# Designing a nanobody against an acylphosphatase

The target is an acylphosphatase from the PVC group of bacteria, possibly one domain of a longer protein. The site spans one face of a helix, the glycine-rich loop before it and the target's C-terminal tail. The binder is a 117-residue nanobody.

Target sequence: MKGHSKQHIRCIFHGRVQGVGFRYTTLHVAGRYDVAGHVRNMPDGTVELVAEGAPGEIEKFIAEVEKRMERYISHKTVERSNQIAGLEGFDIAF

Starting nanobody: QVQLQESGGGLVQPGGSLRLSCAASGSSLSDFDLGWYRQAPGKQRELVAAIGSGGNTVYADSVKGRFTISRDNAKNTVYLQMNSLKPEDTAVYYCTADSNTEPRRYWGQGTQVTVSS

Modelled complex:
């Protein structure tokens, strides 16, 4: 092992984040990184992003999503964990 | 409930063009994010293009510059214009409508696109 472990991250994005293509933008961006997880609209108007992968990959992935959607995001909250669920693939969830 | 029906698929030569349509009944699409997916035999279904209720578009890298998604809310229809078709585009194409107000996705039945000489 190279000293890199997988991380599980859950981000909640706040703002005018639903109905603006956030989920599809996230799905497209996810295809460029070695990450697994999902993105979904939450009933309270926020968007949930769950990702597993190497911390550097997750960081780059989330940064690109934020850059593309920055005009819609007011803030995010982030929860990190080393408890890996073993997610495979990335898709929009419901 | 929303029902989606694709049309416009068929057999076309490489380099040709097709326009797929997906008409909705049961509800207005104006508050939905709309998409096109495709699935080739033995492969996983993949996103081709999507258009948000606000008009933002997203394309798979393999189709950028060749395919254009558009929507006509007055006709309750989403389109996929496919130009410069390649054999690799051969697949069943499905339209989707993702509600922005409910945790729900609707799928069409699919339309076959075959690119072959």

Numbering is sequential along each chain, not by an antibody scheme. All structures and binding effects here are computed, not measured.

At the start, the target's helical Tyr24 is surrounded by binder side chains, and neighbouring Arg23 forms a salt bridge with binder Asp33 in CDR1. CDR2 meets the target's loop at Gly19 and Val20, while CDR3 reaches its tail at Phe94. Each candidate is made from, and compared with, the current lead, initially the starting nanobody.

## p.Asp33His, p.Asp98Ile and p.Ser99Tyr

The predicted call on p.Asp33His, p.Asp98Ile and p.Ser99Tyr is greatly reduced binding. The candidate cannot be placed reliably on the target. It gives up Asp33's salt bridge to target Arg23 and Asp98's hydrogen bond to target Tyr24, and enlarges the marginal Ser99, so the cause is ambiguous.

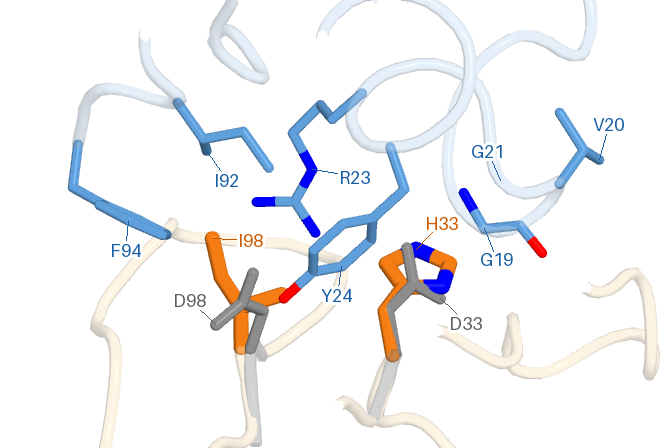
The changes p.Asp33His and p.Asp98Ile, overlaid on the earlier pose near target Arg23 and Tyr24, with old side chains gray, new ones orange and target residues blue. Dashes in these pictures mark polar contacts in a single prediction; the description keeps to bonds found in a majority of the models.

## p.Asp33Asn and p.Pro103Phe

For this binder, p.Asp33Asn with p.Pro103Phe is predicted to hinder binding. No dependable pose emerges. Asparagine keeps aspartate's shape but lacks the charge that attracts target Arg23. Replacing Pro103, which rests against target Phe94, may also disturb CDR3.

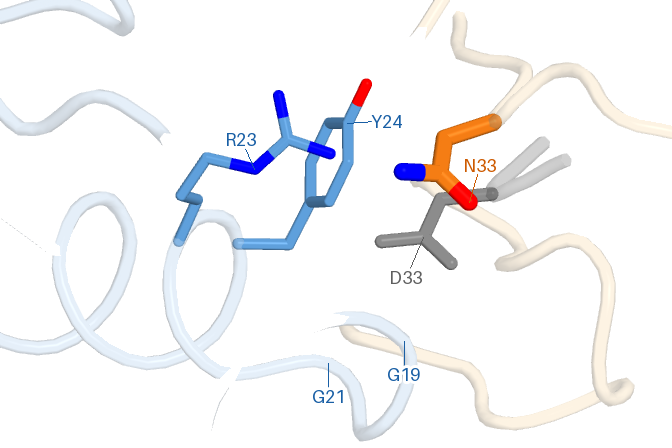
The change p.Asp33Asn near target Arg23 and Tyr24.

## p.Asp33Trp, p.Gly54Phe and p.Asp98Gln

Modelled binding with p.Asp33Trp, p.Gly54Phe and p.Asp98Gln trails far behind the current lead's. The binding mode is unresolved. Two acidic contacts with the target's helix are replaced and a ring is added near its Gly19, so lost charge and crowding are both possible causes.

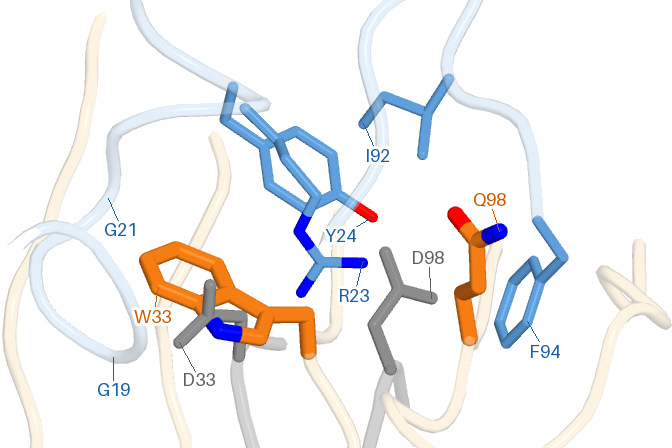
The changes p.Asp98Gln and p.Asp33Trp near target Arg23, Tyr24 and Phe94.

## p.Gly35Thr, p.Asn56Leu and p.Ser99Thr

Together, p.Gly35Thr, p.Asn56Leu and p.Ser99Thr render the binder less potent in the prediction. Thr35 gains a hydrogen bond to target Tyr24, but framework Tyr37 and Leu47 lose their packing there. Leu56 touches target Val20 without asparagine's hydrogen bond to its backbone, and Thr99 makes no lasting contact. New polar contacts elsewhere apparently fail to compensate.

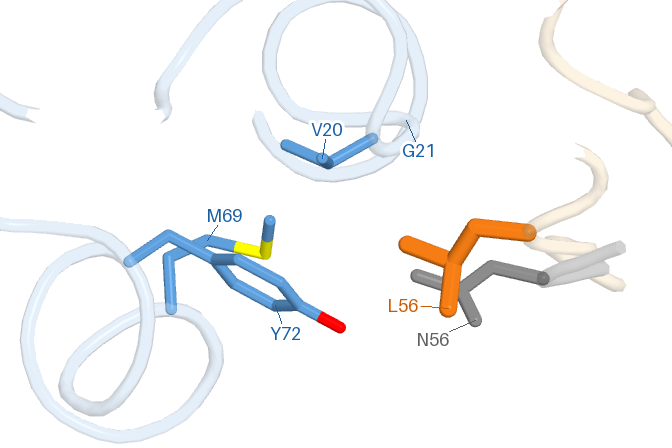
The change p.Asn56Leu near target Val20 and Tyr72.

## p.Ser53Pro, p.Asn56Ala and p.Val58Ala

The predicted call on p.Ser53Pro, p.Asn56Ala and p.Val58Ala is a large loss of binding. No trustworthy complex results. Ser53 and Asn56 hydrogen-bond to the target's loop backbone, and Val58 covers its Tyr24, Thr25 and His28. Replacing all three probably strips CDR2 of its grip.

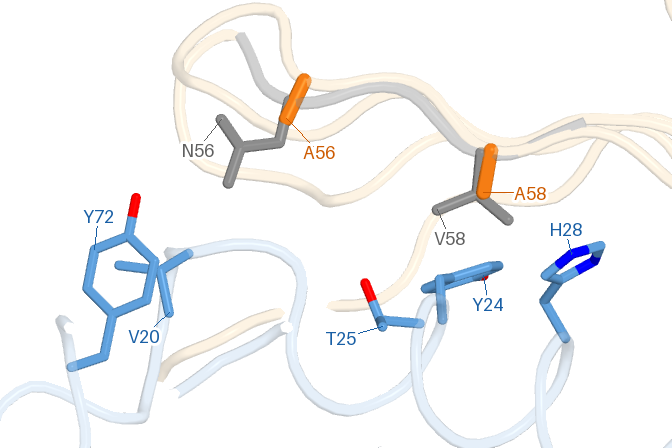
The changes p.Val58Ala and p.Asn56Ala near target Val20, Tyr24 and His28.

## p.Asp98Gly

On its own, p.Asp98Gly is expected to hinder binding severely. The pose becomes uncertain. Asp98 hydrogen-bonds to target Tyr24 and lies against both that ring and Phe94. Glycine presumably leaves a gap there and makes CDR3 more flexible.

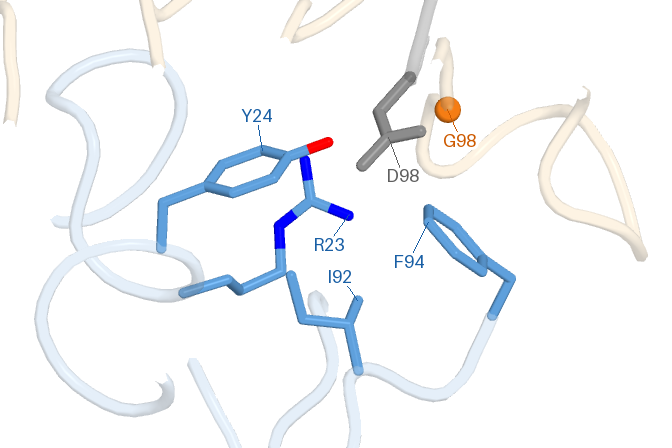
The change p.Asp98Gly near target Tyr24 and Phe94.

## p.Asp33Ile

Predicted binding by the p.Asp33Ile variant falls far short of the current lead's. Again there is no reliable placement. Isoleucine could touch target Tyr24 but cannot pair with Arg23. This isolated change suggests that the salt bridge is an anchor, consistent with every earlier replacement of Asp33.

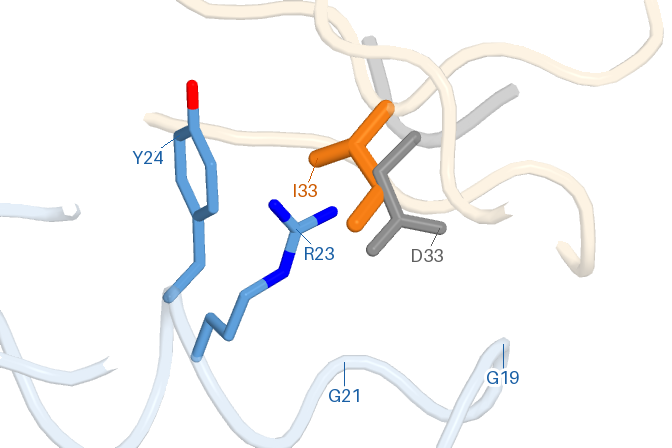
The change p.Asp33Ile near target Arg23 and Tyr24.

## p.Gly54Leu

In the model, p.Gly54Leu renders the binder more potent. Glycine only grazes target Gly19, whereas leucine lies against it and forms a backbone-to-backbone hydrogen bond. A target glycine leaves its main chain accessible, which may favor this close approach. Although Ser53 and Thr96 lose hydrogen bonds to the target, this candidate becomes the current lead.

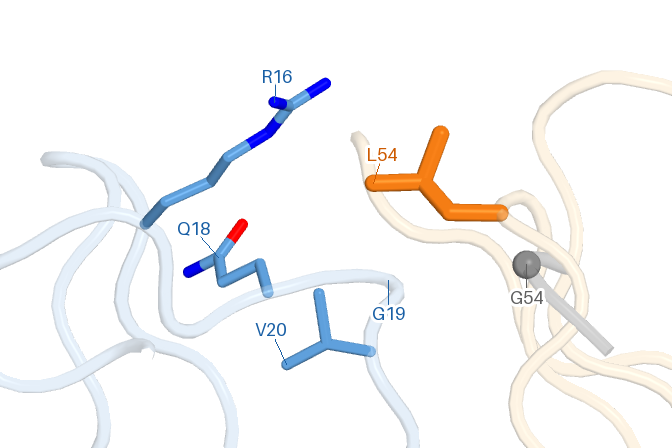
The change p.Gly54Leu near target Gln18 and Gly19.

## p.Val58Phe

The predicted call on p.Val58Phe is reduced binding. The ring adds target His28 to valine's contacts with Tyr24 and Thr25, but binder Ser53 and Leu54 lose contacts with target Gly19. Extra bulk against the helix may lever CDR2 away from the loop.

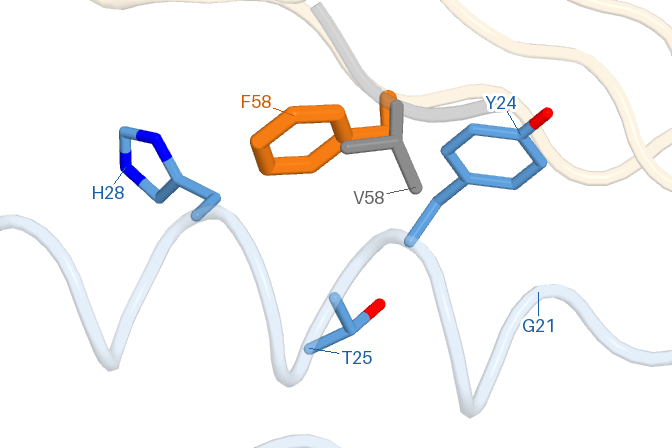
The change p.Val58Phe near target Tyr24, Thr25 and His28.

## p.Asp98Leu

For this binder, p.Asp98Leu is predicted to be binding-neutral. Leucine surrenders the hydrogen bond to target Tyr24 but nestles among Arg23, Tyr24, Ile92 and Phe94, while binder Ser99 gains a backbone hydrogen bond to Arg23. Given the glycine result, filling this space seems to matter more than charge. The lead keeps Asp98.

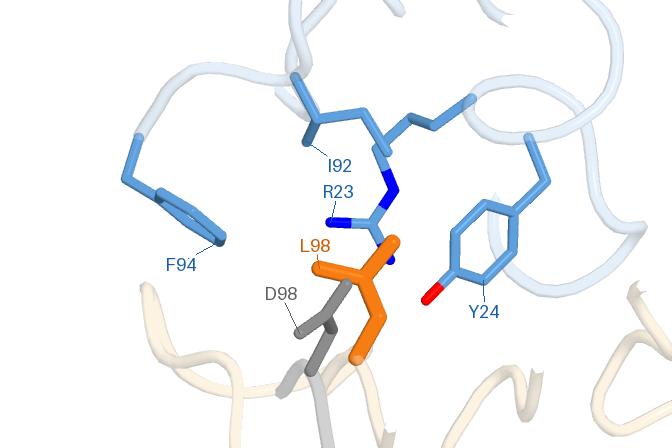
The change p.Asp98Leu among target Arg23, Tyr24, Ile92 and Phe94.

## p.Ser30Ile, p.Asp98Leu and p.Arg104Lys

Computed binding with p.Ser30Ile, p.Asp98Leu and p.Arg104Lys resembles that of the current lead. Leu98 makes the same swap of hydrogen bond for packing. Position 30 stays clear of the target, and Lys104, like arginine, only brushes target Phe94. None of these changes is adopted here.

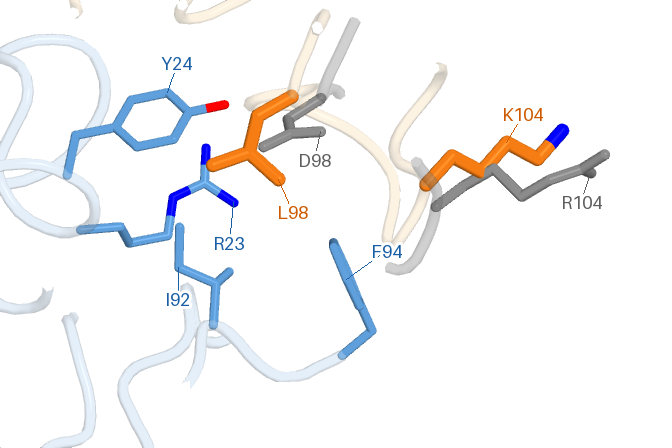
The changes p.Asp98Leu and p.Arg104Lys near target Tyr24, Ile92 and Phe94.

## p.Asp33Gln and p.Ala50Phe

Together, p.Asp33Gln and p.Ala50Phe render the binder far less potent in the prediction. Its position on the target is left in doubt. Glutamine cannot supply the salt bridge to target Arg23, and phenylalanine may not fit where Ala50 meets target Tyr24. Either could be responsible.

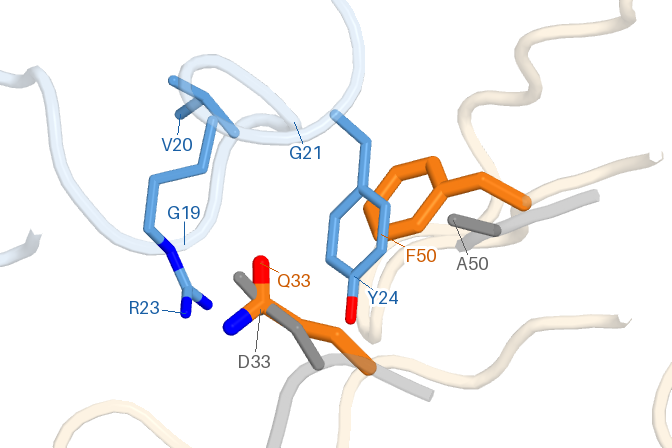
The changes p.Asp33Gln and p.Ala50Phe near target Arg23 and Tyr24.

## p.Gly52Ala and p.Arg104Lys

The predicted call on p.Gly52Ala with p.Arg104Lys is greatly enhanced binding. Gly52 scarcely reaches target Gly19, whereas alanine's methyl group meets Val20 and may also stiffen CDR2. Lys104 remains peripheral, making alanine the likelier contributor, though it is not tested alone. Ser53 and Asn56 lose hydrogen bonds to the target's loop, so contacts do not fully explain the gain. Both changes enter the current lead.

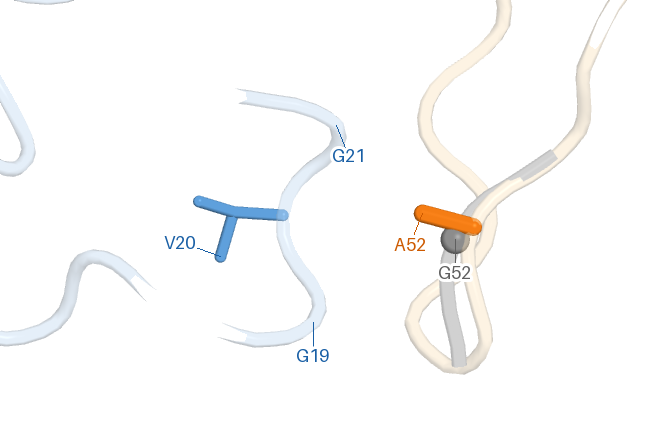
The change p.Gly52Ala near target Gly19, Val20 and Gly21.

## p.Ser30Ile, p.Ser53Gln and p.Asp98Leu

For this binder, combining p.Ser30Ile, p.Ser53Gln and p.Asp98Leu is predicted to help binding. The longer Gln53 settles against target Gly19, which serine only skims. Leu98 again fills the space between the target's helix and tail, while Ile30 makes no stable contact. Binder Tyr37 and Asn56 regain contacts with target Tyr24 and Val20, respectively.

The changes at 30 and 98 belong to an earlier neutral candidate, which hints at Gln53, but the background now differs too. All three are carried forward.

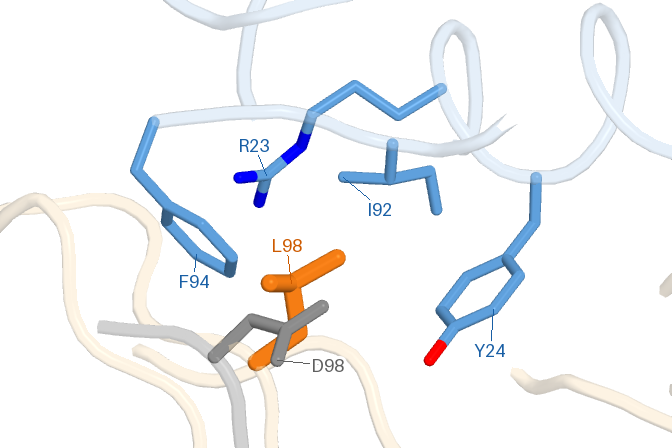
The change p.Asp98Leu beside target Arg23, Tyr24, Ile92 and Phe94.

## p.Pro103Ala

Modelled binding by the p.Pro103Ala variant is comparable to the current lead's. Alanine still touches target Phe94, so proline's ring appears dispensable for this contact. Binder Asn56 loses its hydrogen bond to target Val20 at no evident cost. Pro103 stays.

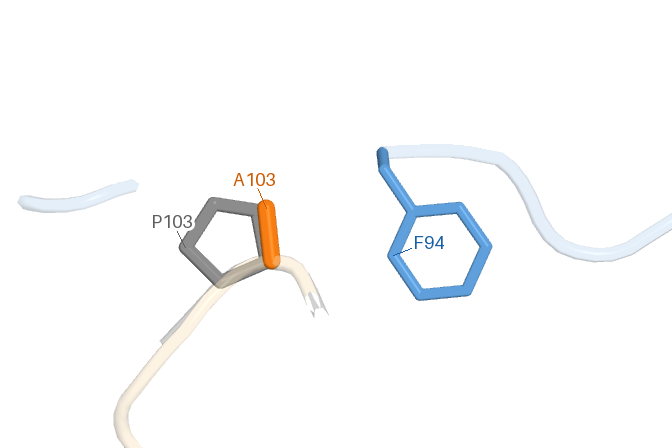
The change p.Pro103Ala beside target Phe94.

## p.Val58Ile

By prediction, p.Val58Ile renders the binder neither more nor less potent. Isoleucine keeps contact with target Tyr24 and His28 but loses Thr25. This spot seems to accept a slightly larger branched side chain more readily than a ring. Val58 is retained.

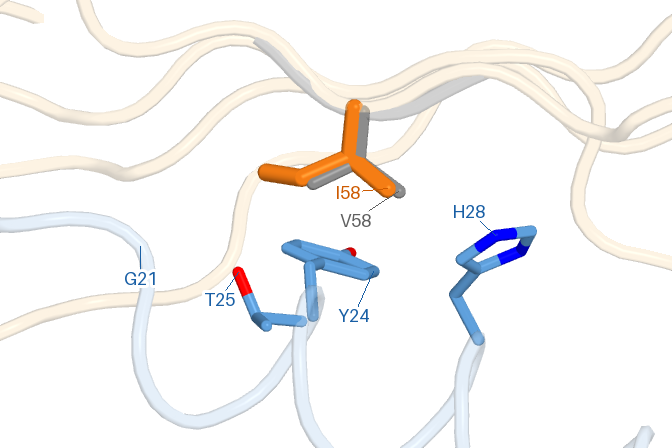
The change p.Val58Ile near target Tyr24, Thr25 and His28.

## p.Ala52Leu, p.Tyr59Phe and p.Leu98Tyr

The predicted call on p.Ala52Leu, p.Tyr59Phe and p.Leu98Tyr is sharply reduced binding. Leu52 extends beyond target Val20 to Gly19, Gly21 and Tyr24, while Tyr98 loses leucine's contact with target Arg23. Position 59 remains marginal. Binder Tyr37, Leu47 and Gln53 lose existing contacts, suggesting that the added bulk shifts the interface, though no single change can be blamed.

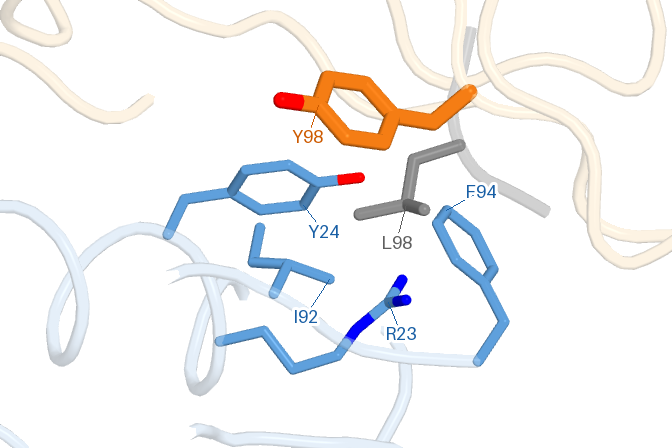
The change p.Leu98Tyr near target Arg23, Tyr24, Ile92 and Phe94.

## p.Leu54Tyr and p.Tyr59Trp

For this binder, p.Leu54Tyr with p.Tyr59Trp is expected to be binding-neutral. Tyr54 preserves both the packing and the backbone hydrogen bond at target Gly19. Trp59 adds a backbone hydrogen bond to target His28 without apparent benefit. Neither is kept.

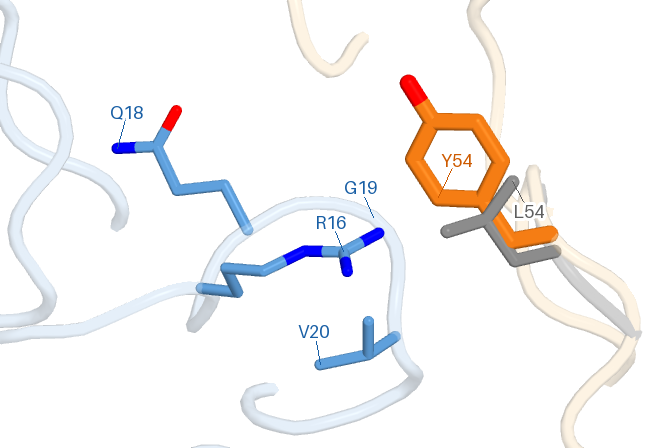
The change p.Leu54Tyr near target Arg16, Gln18 and Gly19.

## p.Leu54Val

Computed binding by the p.Leu54Val variant resembles that of the current lead. Valine keeps both interactions with target Gly19 and also touches Val20, while binder Asn100 loses a hydrogen bond to target Asn41. A main-chain bond can survive many substitutions, which may explain this position's tolerance. Leu54 stays.

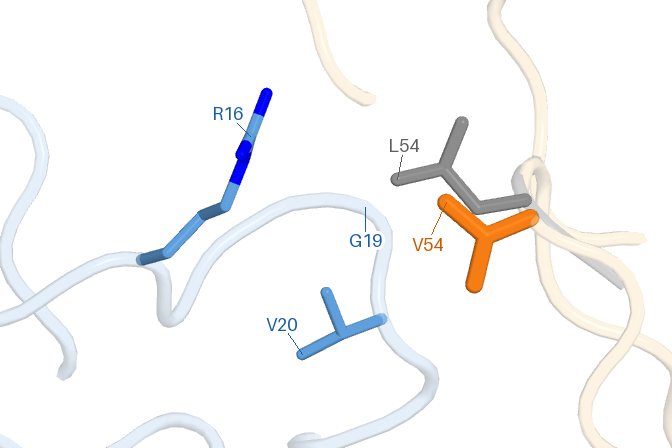
The change p.Leu54Val near target Gly19 and Val20.

## The resulting design

The best design carries p.Ser30Ile, p.Gly52Ala, p.Ser53Gln, p.Gly54Leu, p.Asp98Leu and p.Arg104Lys. Its interface is modelled with confidence, and its predicted binding far surpasses the starting nanobody's.

Final sequence: QVQLQESGGGLVQPGGSLRLSCAASGSSLIDFDLGWYRQAPGKQRELVAAIAQLGNTVYADSVKGRFTISRDNAKNTVYLQMNSLKPEDTAVYYCTALSNTEPKRYWGQGTQVTVSS

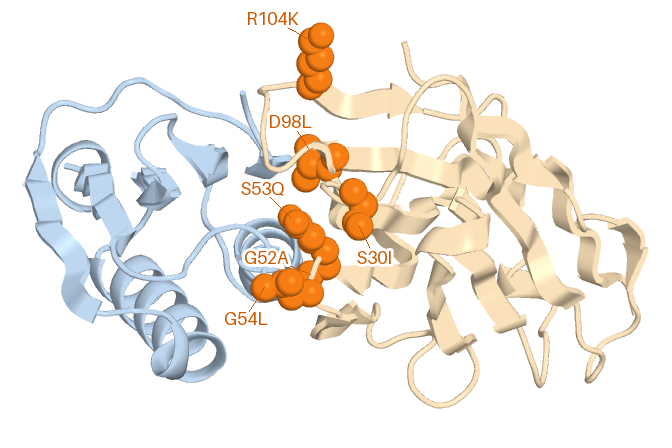
The whole final complex, with the target pale blue, the binder pale orange and side chains that differ from the start as orange spheres.

## What this target wants from a binder

At the target's helix, the predictions favor Asp33 paired with Arg23, and Tyr24 enclosed by binder Tyr37, Leu47, Ala50, Val58, Leu98 and Arg105. Valine or isoleucine suits position 58. Position 98 appears to need a space-filling side chain, with aspartate and leucine both serving. Proline or alanine at 103 can meet target Phe94.

Against the target's loop, they favor a small alanine at binder position 52 and glutamine at 53, although both arrive with other changes. Position 54 prefers leucine to glycine and also accepts valine or tyrosine, each keeping the backbone bond to target Gly19.

The predictions argue against removing Asp33's charge, glycine at 98 and phenylalanine at 58. Bulky residues at 50 and 52, tyrosine at 98 and stripping CDR2's contacting side chains are also suspect, though tested only in combination. Throughout, a new contact is no guarantee of better predicted binding, especially when it displaces existing ones.